A surface rich in alanine, glycine and proline gives an antibody little to grip, and any carboxylates around it are costly to strip of water. This mycobacterial ribonuclease posed both difficulties, offering an acidic helix beside a loop of small residues and exposed backbone.

Target sequence: MRMLMATALMCGLIVGCTPAGECSLAKLPPEVAATVDLIEAGGPFPHPRNDGTTFGNYEGRLPAHERGYYREYTVPTPGLRHRGTRRIVAGGDPPDFYYTDDHYESFCQIGIA

Starting antibody Fv: VH: QVQLQQSGSEMARPGASVKLPCKASGDIGSTPTLHWVKQRHGHGPEWIGNIVAVLGFYNYAEKFKNKVTLTVDRSSRTVYMHLSRLTSEDSAVYYCTRPPRYRPFAYWGQGTSLTVSS VL: DILMTQTPLSLPVSLGDQASISCRSSQNLLRNNGNDSLEWYLQRPGQSPKLLIYKASRRASGVPDRFSGSGSGTDFTLKISRVEAEDLGIYYCFQNVGSPFTFGGGTKLEIK

Predicted complex (target, then binder):
Amino acid sequence: MRMLMATALMCGLIVGCTPAGECSLAKLPPEVAATVDLIEAGGPFPHPRNDGTTFGNYEGRLPAHERGYYREYTVPTPGLRHRGTRRIVAGGDPPDFYYTDDHYESFCQIGIA
Amino acid sequence: QVQLQQSGSEMARPGASVKLPCKASGDIGSTPTLHWVKQRHGHGPEWIGNIVAVLGFYNYAEKFKNKVTLTVDRSSRTVYMHLSRLTSEDSAVYYCTRPPRYRPFAYWGQGTSLTVSS
Amino acid sequence: DILMTQTPLSLPVSLGDQASISCRSSQNLLRNNGNDSLEWYLQRPGQSPKLLIYKASRRASGVPDRFSGSGSGTDFTLKISRVEAEDLGIYYCFQNVGSPFTFGGGTKLEIK
């Protein structure tokens, strides 16, 4: 009843386990919503060399999928001249959106409804 | 019920400038990305550019970058398209539009018909 | 710029006919997320364009199932299984993969 049970409760069996780190778009910085809009519009993006590139999910923090399923996008931080630590990872069709403000160390799934 | 409100008709003389509004209203959610499209009579549409004001980010097709300036009044949720040094080639219908979200529908204004004549 | 070429330029039909419209792009429209960023619009006389199909094959809300989109990469097709009077107008394909975003030249669907 090892890590596989805990993983199944976190990933596949939602009844006894809420998805960890769900977040409301209305409570996130406004740059997050603007970045979601850009992703849905297909750009153009503020950091074209980085935005839309593959996110590998090597640490398994997001649900497992084939290579190329997840794409990462910069969420600009006001006042920074560099990309900062805010990102959206998007995958699927329609896409699920995952937000990080700590450079992929943790995510919350954006509730868009 | 999302609406993009544009003025109906605008008249201008060659060499002048004009400012075309697009006001977003209804249950549109957070700050939208708005795009602009030009359509001359008898021609297909052309993408002009878009505005993402919250990111300080404006994009223009190369053809339009010296003709068009986009500005926003966030308090009124209105985007303005400024056209400068008007010629008869600027006579067209100008649409503002919001591209599809992952929900499968798009919102278009009804268009502003601009006539540039002496 | 990505060139979008539509054929035919004019498509005369009788009501009830099947119609097929082709769109070819000068570059691959397949995004890294596995979706083709190809849309179809109908513009009826005196109206703004109306979204019919997005992501090459997905019908927009309220679009009848007689409309279908297919294709991938550089070759795309819009089909109308039985043309009705409300389907008349000019059809445009559109790409949003590369800036500037571009439309096809249009296909006019009209009665014989």
């Amino acid at each position: 009843m090892r890590m596989l049970m805990a993983t199944a409760l976190m990933c596949g069996l939602i009844v006894g386990c809420t998805p960890a780190g769900e977040c409301s778009l209305a409570k996130l910085p406004p740059e997050v919503a603007a970045t979601v809009d850009l992703i849905e519009a297909g750009g153009p993006f503020p950091h074209p060399r980085n935005d839309g590139t593959t996110f590998g999910n090597y640490e398994g923090r997001l649900p497992a999928h084939e290579r190329g399923y997840y794409r990462e996008y910069t969420v600009p931080t006001p006042g920074l001249r560099h990309r900062g630590t805010r990102r959206i990872v998007a995958g699927g069709d329609p896409p699920d959106f995952y937000y990080t403000d700590d450079h992929y160390e943790s995510f919350c799934q954006i509730g868009i409804a | 019920q999302v609406q993009l409100q544009q003025s109906g008709s605008e008249m201008a003389r060659p060499g002048a400038s004009v400012k075309l509004p697009c006001k977003a209203s209804g249950d549109i959610g957070s700050t939208p990305t708005l795009h602009w499209v030009k359509q001359r009579h008898g021609h297909g549409p052309e993408w002009i550019g878009n505005i993402v004001a919250v990111l300080g980010f404006y994009n223009y097709a190369e053809k339009f970058k010296n003709k068009v300036t986009l500005t926003v009044d966030r308090s009124s949720r209105t985007v303005y398209m400024h056209l400068s040094r008007l010629t008869s080639e600027d006579s067209a219908v100008y649409y503002c539009t919001r591209p599809p979200r992952y929900r499968p529908f798009a919102y278009w204004g009804q268009g502003t018909s601009l006539t540039v004549s002496s | 710029d990505i060139l979008m070429t539509q054929t035919p330029l004019s498509l005369p039909v009788s009501l009830g006919d099947q119609a097929s419209i082709s769109c070819r792009s000068s570059q691959n429209l397949l995004r890294n997320n596995g979706n083709d960023s190809l849309e179809w619009y109908l513009q009826r006389p005196g109206q703004s364009p109306k979204l019919l199909i997005y992501k090459a094959s997905r019908r927009a809300s309220g679009v009848p199932d007689r409309f279908s989109g297919s294709g991938s990469g550089t070759d795309f097709t819009l089909k109308i299984s039985r043309v009705e009077a409300e389907d008349l107008g000019i059809y445009y394909c559109f790409q949003n993969v590369g800036s500037p975003f571009t439309f096809g030249g249009g296909t006019k669907l009209e009665i014989k």

Every structure and binding outcome described here came from computation, not from experiment. Residues are numbered sequentially along each chain, without an antibody numbering scheme.

The target helix ran from about Pro30 to Ala41, and the loop from Gly42 to Pro46. In the starting model, heavy-chain CDR-H2 lay across both, while CDR-H3 met the end of the helix. The light chain hydrogen-bonded to the backbone of Ala41 and Gly42 and formed salt bridges with Asp93. Each candidate was made from, and compared with, the best design so far, called the template.

## Candidate 1

Once heavy-chain N50Q, V54M and R103G were introduced, the predicted interaction weakened greatly. Heavy-chain Val54 had nestled against target Pro30, Glu31 and Ala34, whereas Asn50 and Arg103 had only grazed the ribonuclease. The candidate could not be placed reliably, so its contacts were unknown. A long methionine may have fitted the start of the helix less well than compact valine, although the other mutations could also have been responsible.

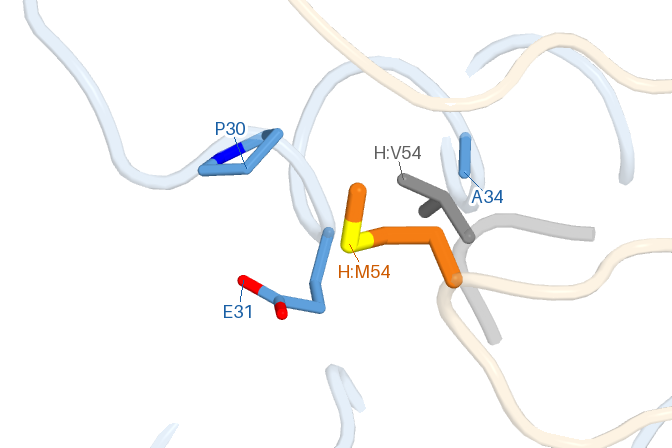
Heavy-chain V54M beside target Pro30, Glu31 and Ala34, with the old side chain gray, the new one orange and target residues blue. Here and below, any dashes link polar atoms that lie close in one sampled model; the text counts only contacts that most of the models share.

## Candidate 2

The variant with heavy-chain F57G and light-chain F101Y was predicted to engage the target much less strongly than the template did. Heavy-chain Phe57 had covered target Leu38, Pro44, Phe45 and Pro46, and light-chain Phe101 had rested on Gly43 and Pro44. No dependable binding geometry emerged. Aromatic rings pair well with proline, so removing one was a plausible cause, but the added tyrosine hydroxyl was not tested separately.

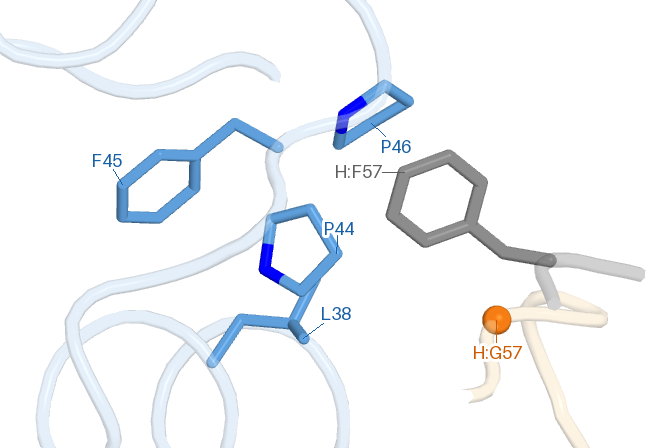
Heavy-chain F57G with target Leu38, Pro44, Phe45 and Pro46.

## Candidate 3

The combination of heavy-chain L55K and light-chain R58V showed sharply reduced binding in the prediction. Heavy-chain Leu55 had lain against target Glu31, Ala34 and Pro76, while light-chain Arg58 had paired with Asp93. The new complex was too uncertain to interpret. Chemically, one mutation put a charge where a hydrocarbon had packed and the other removed a salt-bridge partner, and either might have been costly.

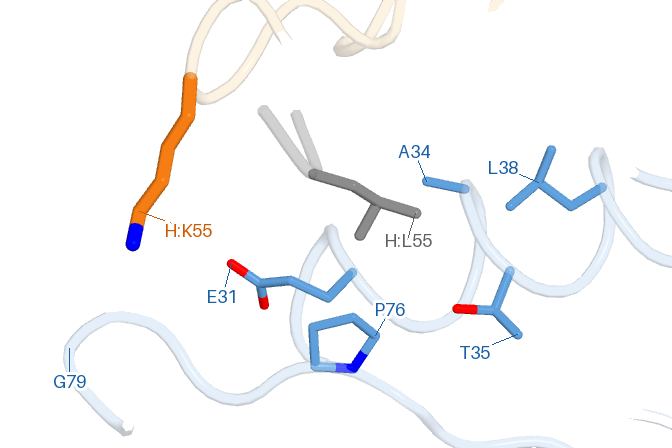
Heavy-chain L55K in superimposed designs, near target Glu31, Ala34, Leu38 and Pro76.

## Candidate 4

Compared with the template, the binder carrying heavy-chain T33S, V52L and L55F and light-chain R31N showed a large loss of predicted affinity. In the heavy chain, Thr33 had skimmed target Asp37 and Leu38, Val52 had leaned on Leu38, and Leu55 had sat between the helix and Pro76. Light-chain Arg31 had hydrogen-bonded to the target's Gly42 backbone. Larger residues may have crowded the helix, or asparagine may have fallen short of Gly42, but there was no trustworthy structure to decide between these ideas.

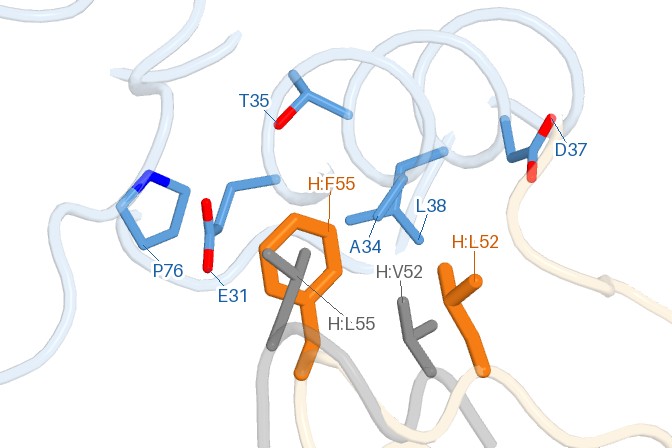
Heavy-chain L55F and V52L near target Glu31, Ala34, Leu38 and Pro76.

## Candidate 5

With heavy-chain R101K and A106Y and light-chain F101W, computed binding surpassed that of the template. Light-chain Trp101 lay on target Gly43 and Pro44, as phenylalanine had. Heavy-chain Arg101 had formed a salt bridge with target Asp37 and packed against Glu40, but lysine merely brushed Glu40. Heavy-chain Tyr102 also lost contact with target Ile112, and position 106 made no lasting contact before or after.

The broader indole ring may have covered the glycine and proline more fully, though its effect was not isolated. All three mutations entered the template.

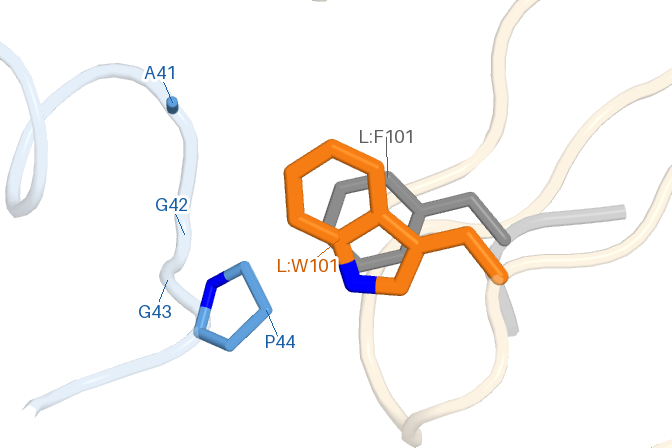
Light-chain F101W with target Ala41, Gly42, Gly43 and Pro44.

## Candidate 6

Introducing heavy-chain V52I and L55K severely weakened the modelled interaction. Val52 had touched target Leu38, and Leu55 had touched Glu31, Ala34 and Pro76, but their replacements could not be located with confidence. Lysine at position 55 had now accompanied a large loss alongside different partner mutations. This suggested that the nearby glutamate did not make up for placing a charge against alanine and proline.

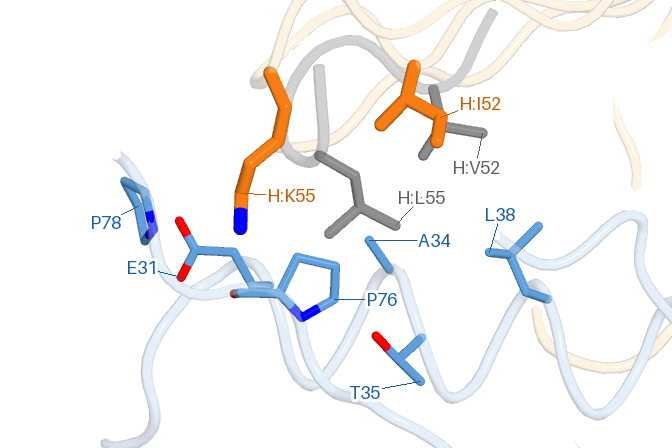
Heavy-chain L55K and V52I in superimposed designs, near target Glu31, Ala34, Leu38 and Pro76.

## Candidate 7

The candidate bearing heavy-chain F57I and light-chain W101T was expected to hold the target far less tightly than the template did. Heavy-chain Phe57 had spanned target Pro44 to Pro46, and light-chain Trp101 had covered Gly43 and Pro44. Without these rings, the model found no convincing arrangement. Smaller, branched side chains probably could not supply the flat faces that suited this loop, although the two losses could not be weighed separately.

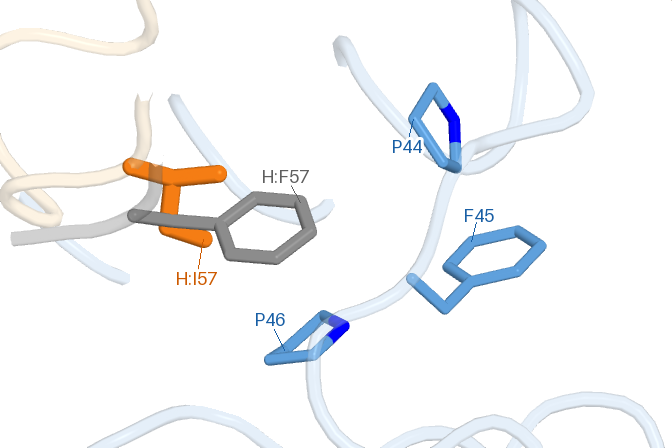
Heavy-chain F57I with target Pro44, Phe45 and Pro46.

## Candidate 8

The heavy-chain A53P and P100K variant was predicted to be a far better binder than the template. Neither new residue touched the target consistently. Ala53 had not done so either, and Pro100 had only just reached target Ala41. Their neighbors changed, however: heavy-chain Leu55 gained contact with target Leu38, and the Lys101 backbone hydrogen-bonded to that of target Ala41. A salt bridge between heavy-chain Arg98 and target Asp37 disappeared.

Because proline restricts the backbone, adding one may have steadied CDR-H2, while removing one may have let CDR-H3 settle against the helix. Both mutations were carried forward.

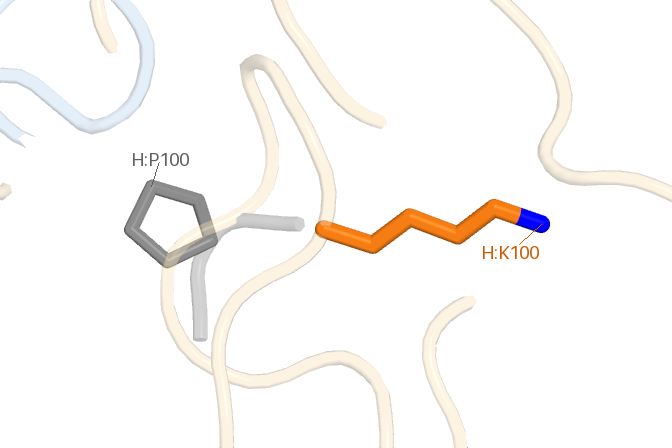
Heavy-chain P100K in superimposed designs, with no target residue near enough to draw.

## Candidate 9

Predicted binding by the heavy-chain N59V and K101Q variant resembled that of the template. Valine met target Pro44 just as asparagine had. Gln101 preserved the packing against target Glu40 and the backbone bond to Ala41, but lacked the salt bridge that Lys101 by then made with Glu40. Heavy-chain Leu55 and Phe57 also withdrew from target Leu38. The charge at position 101 thus appeared dispensable, unless valine offset its loss. Neither mutation was kept.

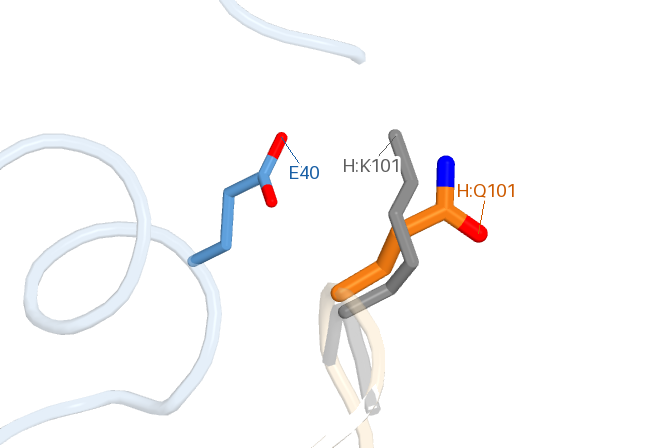
Heavy-chain K101Q beside target Glu40.

## Candidate 10

Relative to the template, heavy-chain L55F with light-chain N96V brought a steep fall in computed affinity. Phe55 retained leucine's contacts with target Glu31, Ala34, Leu38 and Pro76 and added Thr35. Light-chain Asn96 had hydrogen-bonded to the target's Ala41 backbone, whereas valine, with no polar side-chain atoms, scarcely reached it. Heavy-chain Phe57 also lost target Leu38, and Lys101 lost its salt bridge to Glu40.

Extra contact at one position therefore did not ensure a better interface. The missing hydrogen bond, displacement by the bulkier ring, or both could have explained the result.

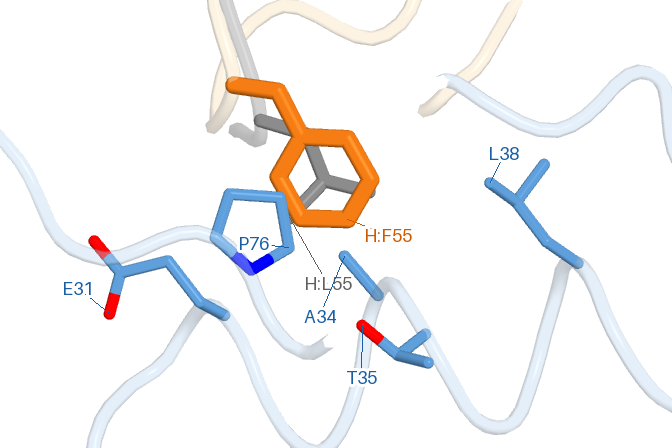
Heavy-chain L55F with target Glu31, Ala34, Thr35, Leu38 and Pro76.

## Candidate 11

With heavy-chain N50W and K101Y and light-chain R31S, predicted binding trailed far behind that of the template. Heavy-chain Asn50 had lightly touched target Pro44, Lys101 had engaged Glu40 and Ala41, and light-chain Arg31 had bonded to the Gly42 backbone. The candidate's position on the target remained unresolved. Tryptophan may have been too large for the space at position 50, or serine too short to replace arginine, and a cost from tyrosine could not be excluded.

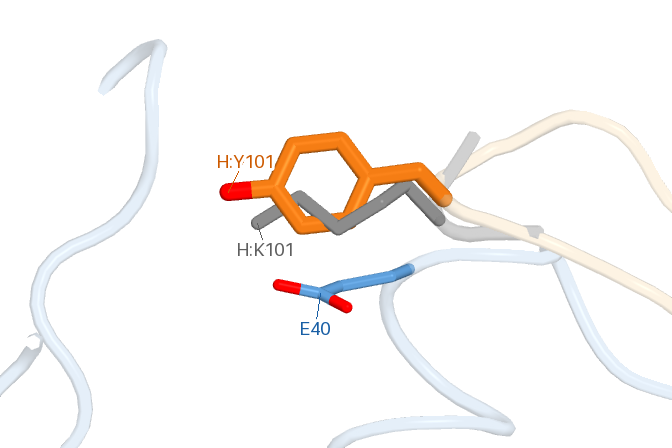
Heavy-chain K101Y in superimposed designs, beside target Glu40.

## Candidate 12

Heavy-chain G29F and R103N gave a better predicted binder than the template. Neither position had a persistent target contact before or after. Elsewhere in the heavy chain, Pro32 gained packing against target Asp37 and Asn50 against Pro44, while Leu55 and Phe57 moved off Leu38. These exchanges did not clearly explain the gain, which may have reflected altered loop shapes. The candidate became the template.

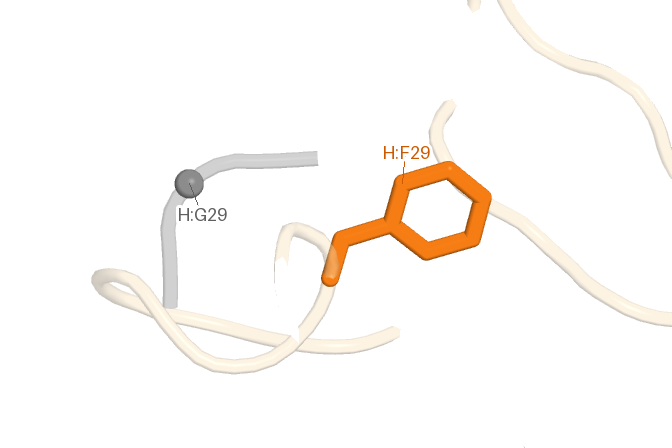
Heavy-chain G29F in superimposed designs, with no target residue close enough to show.

## Candidate 13

After heavy-chain P32I and K100Y and light-chain N32G and S37A were introduced, the modelled interaction persisted at about the same strength. Heavy-chain Ile32 gave up proline's packing on target Ala34 and Asp37, and light-chain Gly32 retained little of asparagine's contact with Arg71. The other two positions stayed off the interface. Heavy-chain Thr31 reached target Pro30, but the Glu40 salt bridge and the Gly42 hydrogen bond were lost. Those interactions were apparently either modest or compensated, and the template was left unchanged.

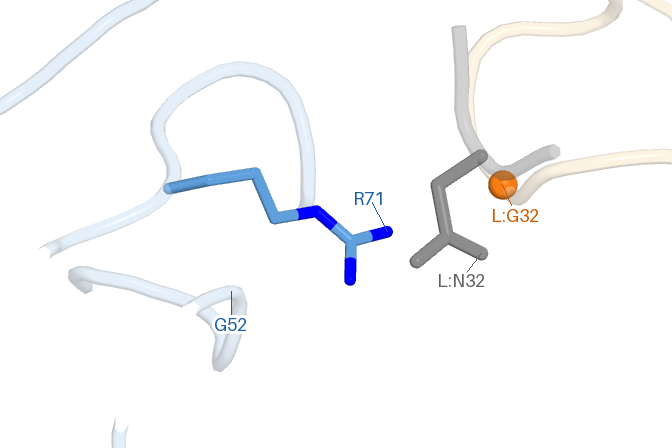
Light-chain N32G with target Gly52 and Arg71.

## Candidate 14

The variant with heavy-chain S30D, P32I, T33N and P104A was predicted to engage the target more strongly than the template did. Asn33 packed against target Leu38, where threonine had made no stable contact. Ile32 again relinquished target Ala34 and Asp37, Ala104 lost proline's faint touch on Ala41, and position 30 remained uninvolved. Heavy-chain Thr31 and Pro99 gained contacts with target Ala34 and Ala41, respectively.

Since P32I had also appeared in a candidate with no net gain, a joint repacking along the helix seemed a likelier explanation than isoleucine alone. All four mutations were retained.

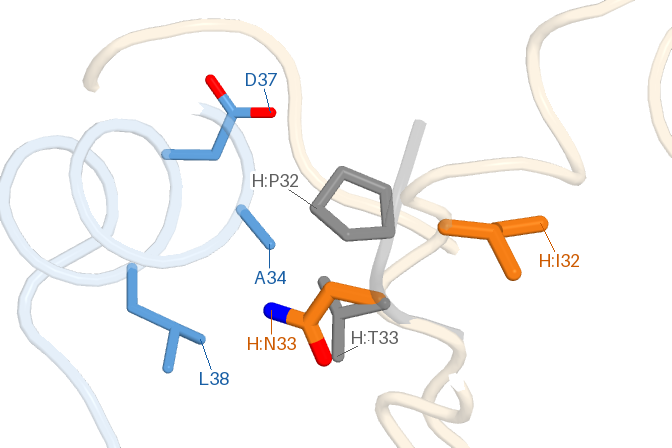
Heavy-chain P32I and T33N with target Ala34, Asp37 and Leu38.

## The resulting design

Candidate 14 was the best overall, with a confidently modelled interface and far better predicted binding than the starting antibody. It combined heavy-chain G29F, S30D, P32I, T33N, A53P, P100K, R101K, R103N, P104A and A106Y with light-chain F101W.

Final sequence: VH: QVQLQQSGSEMARPGASVKLPCKASGDIFDTINLHWVKQRHGHGPEWIGNIVPVLGFYNYAEKFKNKVTLTVDRSSRTVYMHLSRLTSEDSAVYYCTRPKKYNAFYYWGQGTSLTVSS VL: DILMTQTPLSLPVSLGDQASISCRSSQNLLRNNGNDSLEWYLQRPGQSPKLLIYKASRRASGVPDRFSGSGSGTDFTLKISRVEAEDLGIYYCFQNVGSPWTFGGGTKLEIK

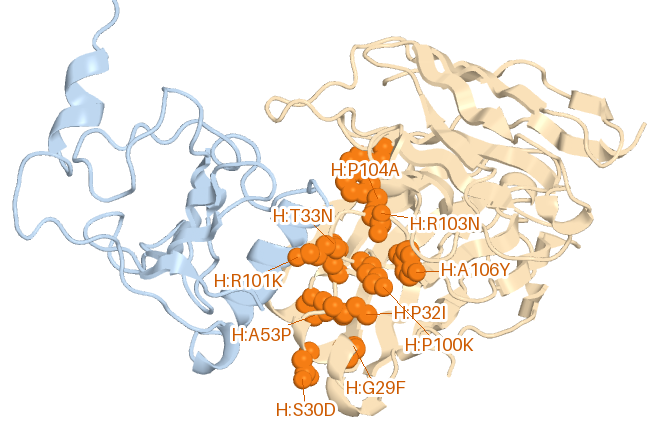
The final complex, with the target pale blue, the binder pale orange and side chains that differ from the start as orange spheres.

The predictions favored aromatic faces on the target's Gly43 to Pro46 loop, supplied by heavy-chain Phe57 and light-chain Trp101 and joined by heavy-chain Trp47. At the start of the helix they favored moderately sized aliphatic residues, heavy-chain Val54 and Leu55, with Thr31, Asn33 and Pro99 packing farther along. The preferred design also retained hydrogen bonds from light-chain Asn96 and Arg31 to the target backbone, and a salt bridge from light-chain Lys55 to Asp93. Beside target Glu40, heavy-chain Tyr102 provided packing, and position 101 accepted lysine or glutamine.

The changes to avoid, each seen only in combination, were loss of the aromatic rings over the loop, charge or extra bulk at heavy-chain position 55, larger residues at heavy-chain positions 50, 52 and 54, and shorter or nonpolar replacements for the light-chain donors to the backbone. Predicted gains came from candidates that preserved this central chemistry while altering nearby loop residues, many of which never touched the target.